# Editing a nanobody against an HMA domain-containing protein

The target is an HMA domain-containing protein from Gammaproteobacteria.

Target sequence: MPNTCTDVMIHIVEELDDASINAIERELSSVDGVVSACVNEKARHLILVDYDPANIHASDLLHKVEHRGLHAQLVGL

Starting nanobody, numbered sequentially rather than by an antibody scheme: DVQLVESGGGLVQPGGSLRLSCAASESISSYPLMAWYRQGPGEQRELVAVILLNGKQYYADSVKGRFTISRDNAKNMVYLLMSNLRPEDTAVYYCNRTGLPPWGQGTQVTVSS

Structure prediction before any mutation:
């Protein structure tokens, strides 16, 4: 399929409040190459990110989360 | 208040296989995802696999290609099929829907010669 995006899940170790979760969602959603970044409130330690792998690497997304002082891991397809 | 009960663990030799089961006390179709975590000796709990309602599966790099998460809606069960097991897979395995307490008792998997 031409122009296919992919997704990755970012697992965050720390328990975060709503403000921190919303800030991370906004930051990741604003990255060039990211289509969406969403946290389900019933699974708050997991962020599902849809992105264009031609524009950005999953490791770049992980680094942004880690720069907030958080411990995280990528969980992929 | 959901109850999640893990089973199927045991002692297995390297290269072996096990199938873990997670029985839920209520329908799992109301959860956006189900997950398996594990905690090895002296380690923090880590995410192993996730399965979404739409059937998409996600894996930690350390288990990709060896573990398979699946679900059976009719039986209200989630499974983790583990193959080609290694000593570093030794851990207590937990299923969970949020990544938060409460955690079940878990099921011990020990990979040793």
């Amino acid at each position: 399929m031409p122009n296919t995006c992919t997704d990755v899940m970012i697992h965050i170790v720390e328990e975060l409040d709503d403000a921190s979760i919303n800030a991370i969602e906004r930051e990741l959603s604003s990255v060039d190459g990211v289509v969406s970044a969403c946290v389900n409130e019933k699974a708050r330690h997991l962020i599902l990110v849809d992105y264009d792998p031609a524009n950005i690497h999953a490791s770049d997304l992980l680094h942004k989360v880690e720069h907030r002082g958080l411990h995280a891991q990528l969980v992929g397809l | 208040d959901v109850q999640l009960v893990e089973s199927g663990g045991g002692l297995v030799q390297p290269g072996g296989s096990l199938r873990l089961s997670c029985a839920a006390s209520e329908s799992i179709s109301s959860y956006p995802l189900m997950a398996w975590y594990r905690q090895g000796p002296g380690e923090q709990r880590e995410l192993v696999a996730v399965i979404l309602l739409n059937g998409k599966q996600y894996y930690a790099d350390s288990v990709k290609g060896r573990f398979t998460i699946s679900r059976d809606n009719a039986k209200n069960m989630v499974y983790l099929l583990m193959s080609n097991l290694r000593p570093e897979d030794t851990a207590v395995y937990y299923c969970n829907r949020t990544g938060l307490p409460p955690w079940g008792q878990g099921t011990q998997v020990t990979v040793s010669s």

Every structure and effect described here comes from computational prediction, not from measurement.

## 1. What does Y59V/R97L do?

This variant leaves the modelled interaction about the same, so the starting design remains the current lead. The binder's Tyr59, in CDR2, makes a backbone-to-backbone hydrogen bond with target Gly76, and valine keeps it. In CDR3, position 97 only grazes target Lys42 and Ala43, whether it is arginine or leucine. Binder Tyr58 loses its contact with target Leu77, at no apparent net cost.

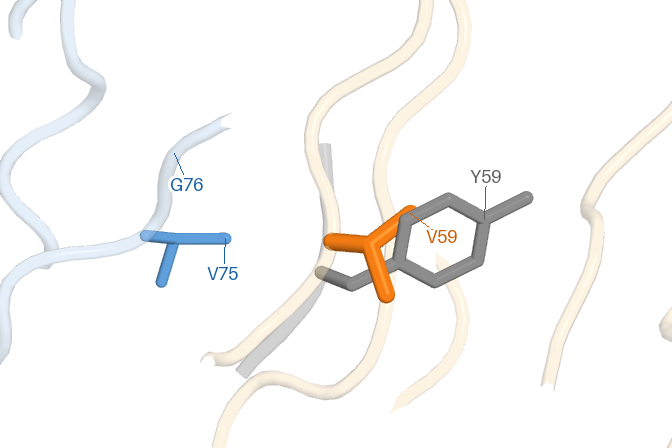
Y59V, with the old side chain in gray, the new one in orange, and target Val75 and Gly76 in blue. Here and below, any dashes link polar atoms that lie close in one sampled model; the description keeps to bonds found in a majority of the models.

## 2. How does L100Y fare?

With L100Y, the modelled interaction is essentially unchanged, and the edit is dropped. Leu100, in the binder's CDR3, rests against target Glu15 and His45. The larger tyrosine keeps both contacts and also reaches target Arg44, but touching more of the target brings no predicted gain here.

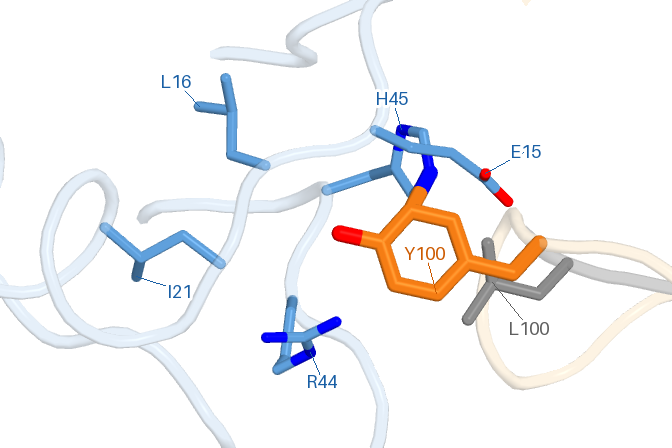
L100Y beside target Glu15, Leu16, Ile21, Arg44 and His45.

## 3. What happens with S30G?

The modelled interaction holds steady, and the current lead stays. Ser30, in the binder's CDR1, only brushes target Lys42, and glycine has no consistent contact at all. The serine side chain probably contributes little to the interface.

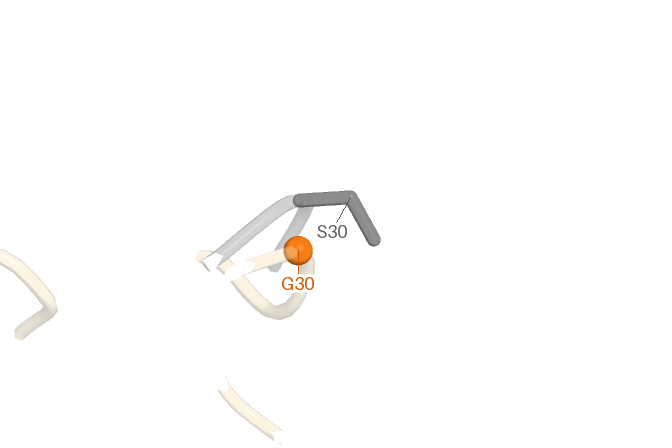
S30G, with no target residue close enough to be drawn.

## 4. What is the effect of Y58N?

The modelled interaction gets much weaker, and the edit is discarded. Tyr58, in the binder's CDR2, hydrogen-bonds to target Asp7 and nestles against Asp7, Met9, Leu48, Val75, Gly76 and Leu77. This largely nonpolar patch suits a broad aromatic ring.

With asparagine, the binder cannot be placed on the target reliably, so there are no new contacts to compare. A small polar amide is probably unable to cover the surface that the ring does.

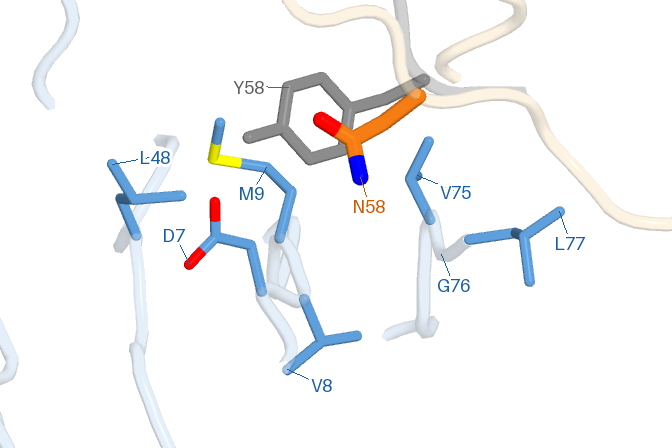
Y58N among target Asp7, Val8, Met9, Leu48, Val75, Gly76 and Leu77.

## 5. What comes of T98P/L100M?

Together these CDR3 edits make little difference to the modelled interaction, and neither is carried forward. Binder Thr98 skims target Lys42, Ala43 and His45, whereas proline settles against target Leu46. Binder Leu33 also gains a contact with target Met9. Meanwhile, Met100 gives up leucine's contacts with target Glu15 and His45 and finds no stable partner. The gains and losses may cancel, or each may simply be small.

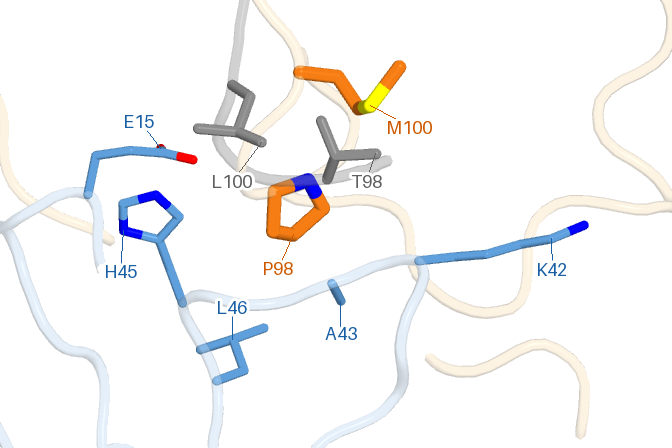
T98P/L100M with target Glu15, Lys42, Ala43, His45 and Leu46.

## 6. What does Y58H do?

Y58H makes the modelled interaction much weaker, so the binder keeps Tyr58. In place of tyrosine's hydrogen bond to target Asp7 and its broad nonpolar contact, there is no dependable bound arrangement. Histidine is aromatic, but smaller and more polar than tyrosine, which suggests that having a ring is not enough.

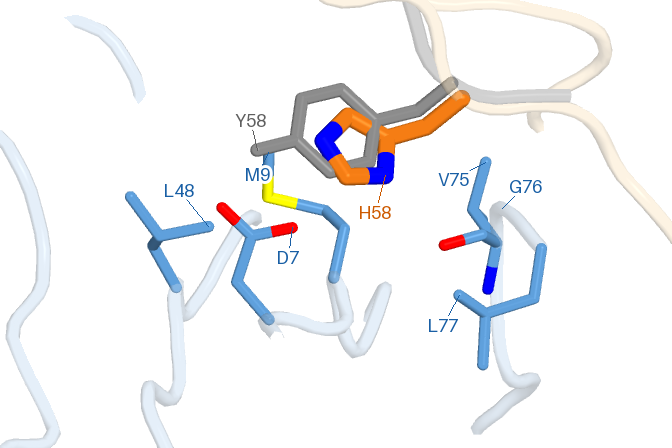
Y58H among target Asp7, Met9, Leu48, Val75, Gly76 and Leu77.

## 7. How does L33Y fare?

The modelled interaction gets much stronger, and this variant becomes the current lead. Leu33, in the binder's CDR1, touches target Ala43 and Leu46. Tyrosine keeps both and extends to target Met9 and Asn40. Elsewhere, binder Val50 picks up target Leu46, while binder Leu100 eases away from target Glu15.

The likely explanation is that the larger ring fills space that leucine leaves open, tightening the packing around the target's hydrophobic Met9 and Leu46.

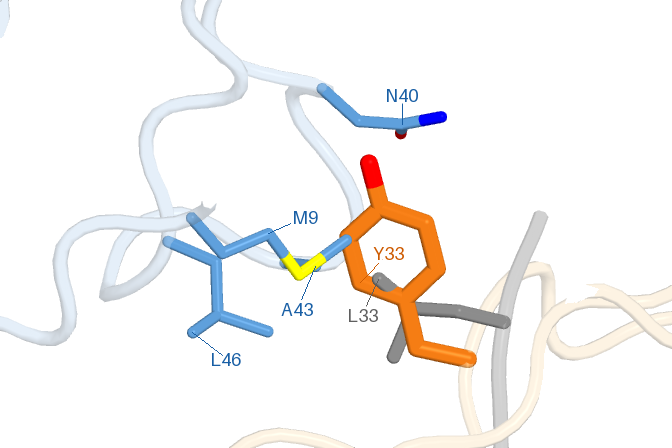
L33Y beside target Met9, Asn40, Ala43 and Leu46.

## 8. What happens with P32D/G99D?

There is no appreciable change in the modelled interaction, and the pair is set aside. Binder Pro32 leans on target Asn40 and Lys42, and aspartate trades that packing for a hydrogen bond to Asn40. In CDR3, Gly99 hardly reaches target His45, while Asp99 presses against it and hydrogen-bonds to target His11.

However, the binder's framework Tyr37 loses both its hydrogen bond and its packing with His11. The new bonds seem to replace existing contacts rather than add to them.

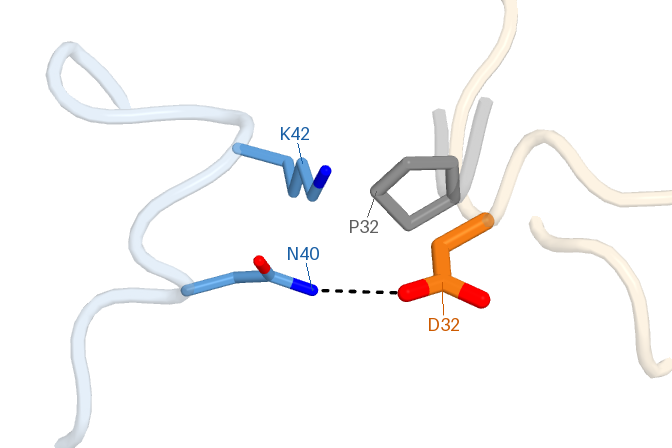
P32D next to target Asn40 and Lys42.

## 9. What is the effect of Y58F?

The modelled interaction stays about level, and the current lead keeps its tyrosine. Phenylalanine lacks the hydroxyl that bonds to target Asp7, but it covers the same target residues and adds Val8. Set beside the asparagine and histidine variants, this suggests that the six-membered ring matters much more than the hydrogen bond.

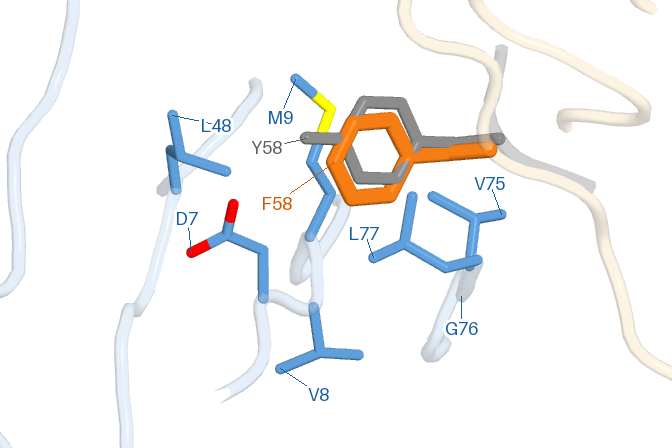
Y58F among target Asp7, Val8, Met9, Leu48, Val75, Gly76 and Leu77.

## 10. What comes of Y33F/L100E?

This pair weakens the modelled interaction and is not kept. Binder Phe33 touches target Met9, Asn40, Ala43 and Leu46, just as tyrosine does. Binder Leu100 only grazes target Glu15 and His45 in the current lead. Glutamate lies against His45 and hydrogen-bonds to it, but also brings its negative charge close to that of Glu15.

Repulsion is a plausible cause. Because the edits come together, though, a cost from losing the Tyr33 hydroxyl cannot be excluded.

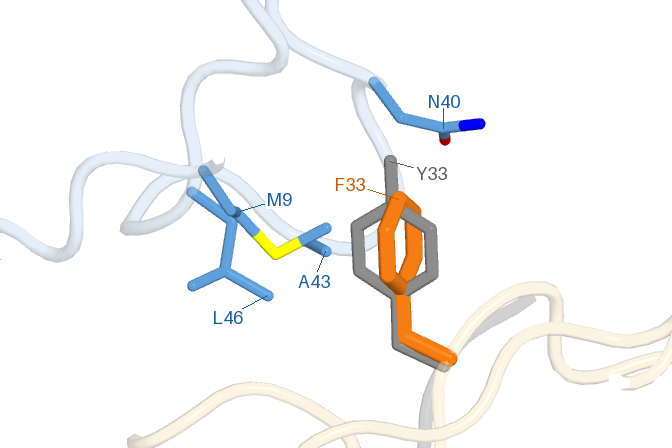
Y33F beside target Met9, Asn40, Ala43 and Leu46.

## 11. What does S30L/L100M do?

The modelled interaction gets stronger, and both edits join L33Y in the current lead. The contacts do not explain why. Binder Leu30 brushes target Lys42 as serine does, and Met100 swaps faint contacts with target Glu15 and His45 for an equally faint one with Lys42. Neither edit is tested alone, so neither can take the credit.

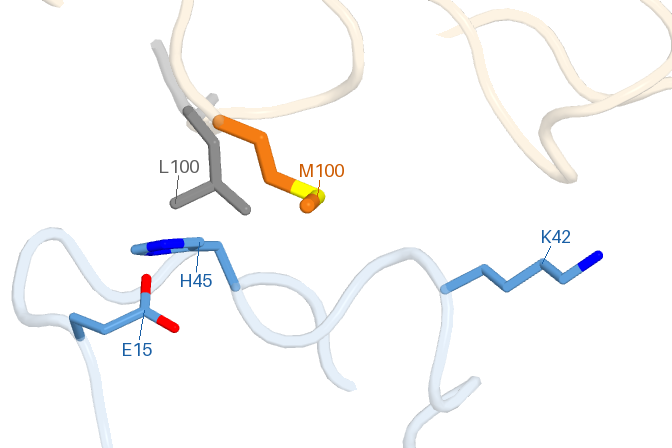
L100M with target Glu15, Lys42 and His45.

## 12. How does Y59Q fare?

With Y59Q, the modelled interaction gets weaker, so the binder retains Tyr59. The backbone hydrogen bond to target Gly76 survives, leaving no lost contact to blame. Valine is tolerated here in variant 1, alongside R97L. Perhaps tyrosine and valine both support the local backbone shape better than the flexible, polar glutamine does.

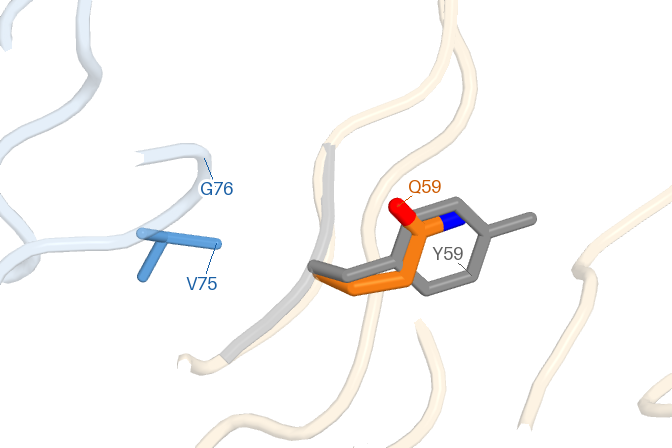
Y59Q next to target Val75 and Gly76.

## 13. What happens with Y58V?

The modelled interaction becomes far weaker, and the current lead stands. Binder Tyr58 spans the target patch that includes Asp7, Met9, Leu48 and Val75, while the valine variant yields no trustworthy placement. Valine is hydrophobic but short, so nonpolar character without the ring's reach appears insufficient.

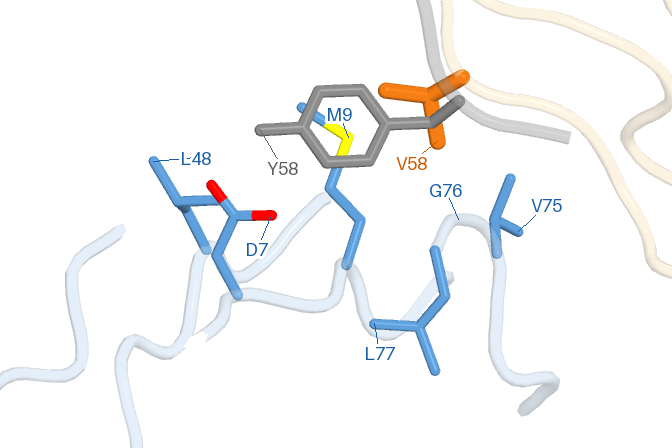
Y58V among target Asp7, Met9, Leu48, Val75, Gly76 and Leu77.

## 14. What is the effect of G99N?

G99N strengthens the modelled interaction and is added to the current lead. Before the edit, binder Gly99 hydrogen-bonds to target His45 through its backbone. Asparagine hydrogen-bonds to His45, rests against it, and also bonds to the backbone of target Val13.

A neutral amide can both donate and accept hydrogen bonds, which probably suits this polar spot. Aspartate in variant 8 instead engages target His11 while binder Tyr37 loses it, although other edits differ between those two designs.

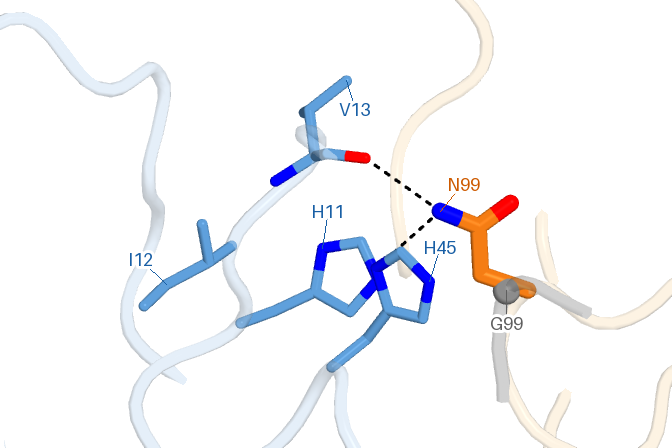
G99N beside target His11, Ile12, Val13 and His45.

## 15. What comes of Y58T?

A much weaker modelled interaction results, and the edit is dropped. Binder Tyr58 still bonds to target Asp7 and covers the neighbouring nonpolar patch, whereas threonine leaves the binder's position uncertain. Threonine has a hydroxyl too, but on a side chain that is presumably too short to do either job.

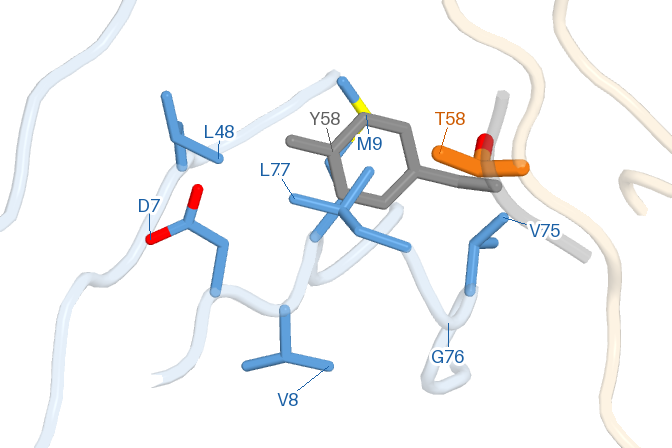
Y58T among target Asp7, Val8, Met9, Leu48, Val75, Gly76 and Leu77.

## 16. What does P32H/Y33D do?

The modelled interaction gets much weaker, and neither edit is kept. Binder Pro32 sits against target Asn40 and Lys42, but histidine only skims Lys42. Binder Tyr33 covers target Met9, Ala43 and Leu46 in the current lead, while aspartate scarcely reaches Ala43. Binder Val50 also loses target Leu46.

Putting a short, charged side chain against a hydrophobic surface is probably costly, though the two edits' shares cannot be separated.

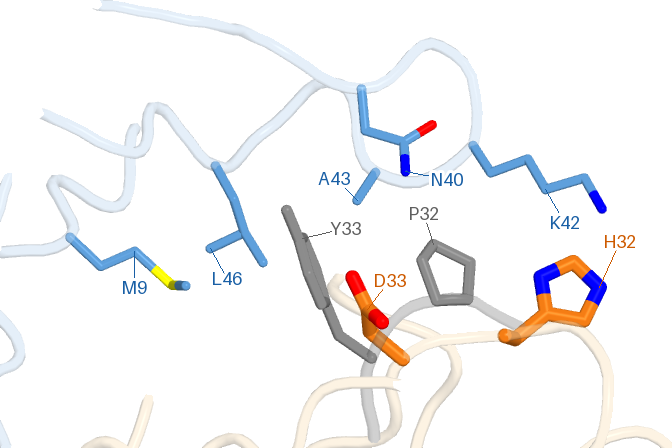
P32H/Y33D with target Met9, Asn40, Lys42, Ala43 and Leu46.

## The best design and what this target wants

The best design overall is variant 14, which carries S30L/L33Y/G99N/L100M. Its modelled interaction is much stronger than the starting nanobody's, and its interface is predicted with confidence.

Final sequence: DVQLVESGGGLVQPGGSLRLSCAASESISLYPYMAWYRQGPGEQRELVAVILLNGKQYYADSVKGRFTISRDNAKNMVYLLMSNLRPEDTAVYYCNRTNMPPWGQGTQVTVSS

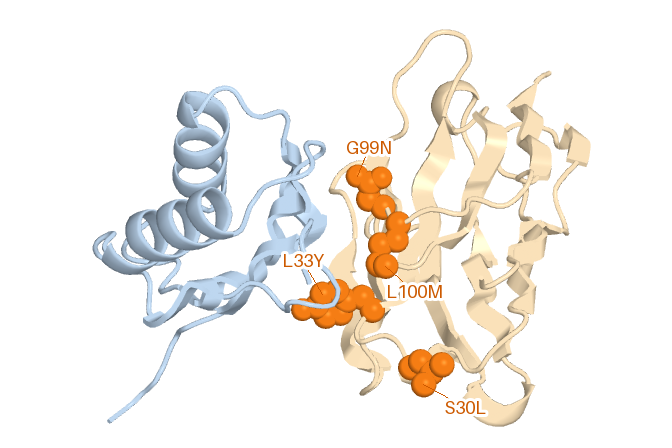
The whole final complex, with the target in pale blue, the binder in pale orange, and the side chains that differ from the start as orange spheres.

Above all, the predictions favor large aromatic side chains at binder positions 58 and 33. At 58, tyrosine or phenylalanine covers the target patch around Met9, Leu48 and Val75. At 33, tyrosine does much better than leucine against target Met9, Ala43 and Leu46. Binder Leu47, Val50 and Thr98 add packing on this same nonpolar surface, and Pro32 rests on target Asn40 and Lys42.

Among the polar contacts, the predictions favor asparagine at binder position 99, bonding to target His45 and the Val13 backbone. They also favor tyrosine over glutamine at 59, whose backbone pairs with target Gly76. Binder Tyr37 bonds to target His11, binder Lys56 forms a salt bridge with target Asp7, and binder Lys64 bonds to the backbone of target Leu77, though no variant edits those positions. Binder positions 30 and 100 lie at the fringe, where leucine and methionine help as a pair for reasons that remain unclear.

The clearest thing to avoid is shrinking binder position 58, whether to a polar or a nonpolar side chain. With less certainty, because each comes with a second edit, the predictions also disfavor aspartate at 33, beside the target's hydrophobic surface, and glutamate at 100, close to the target's Glu15.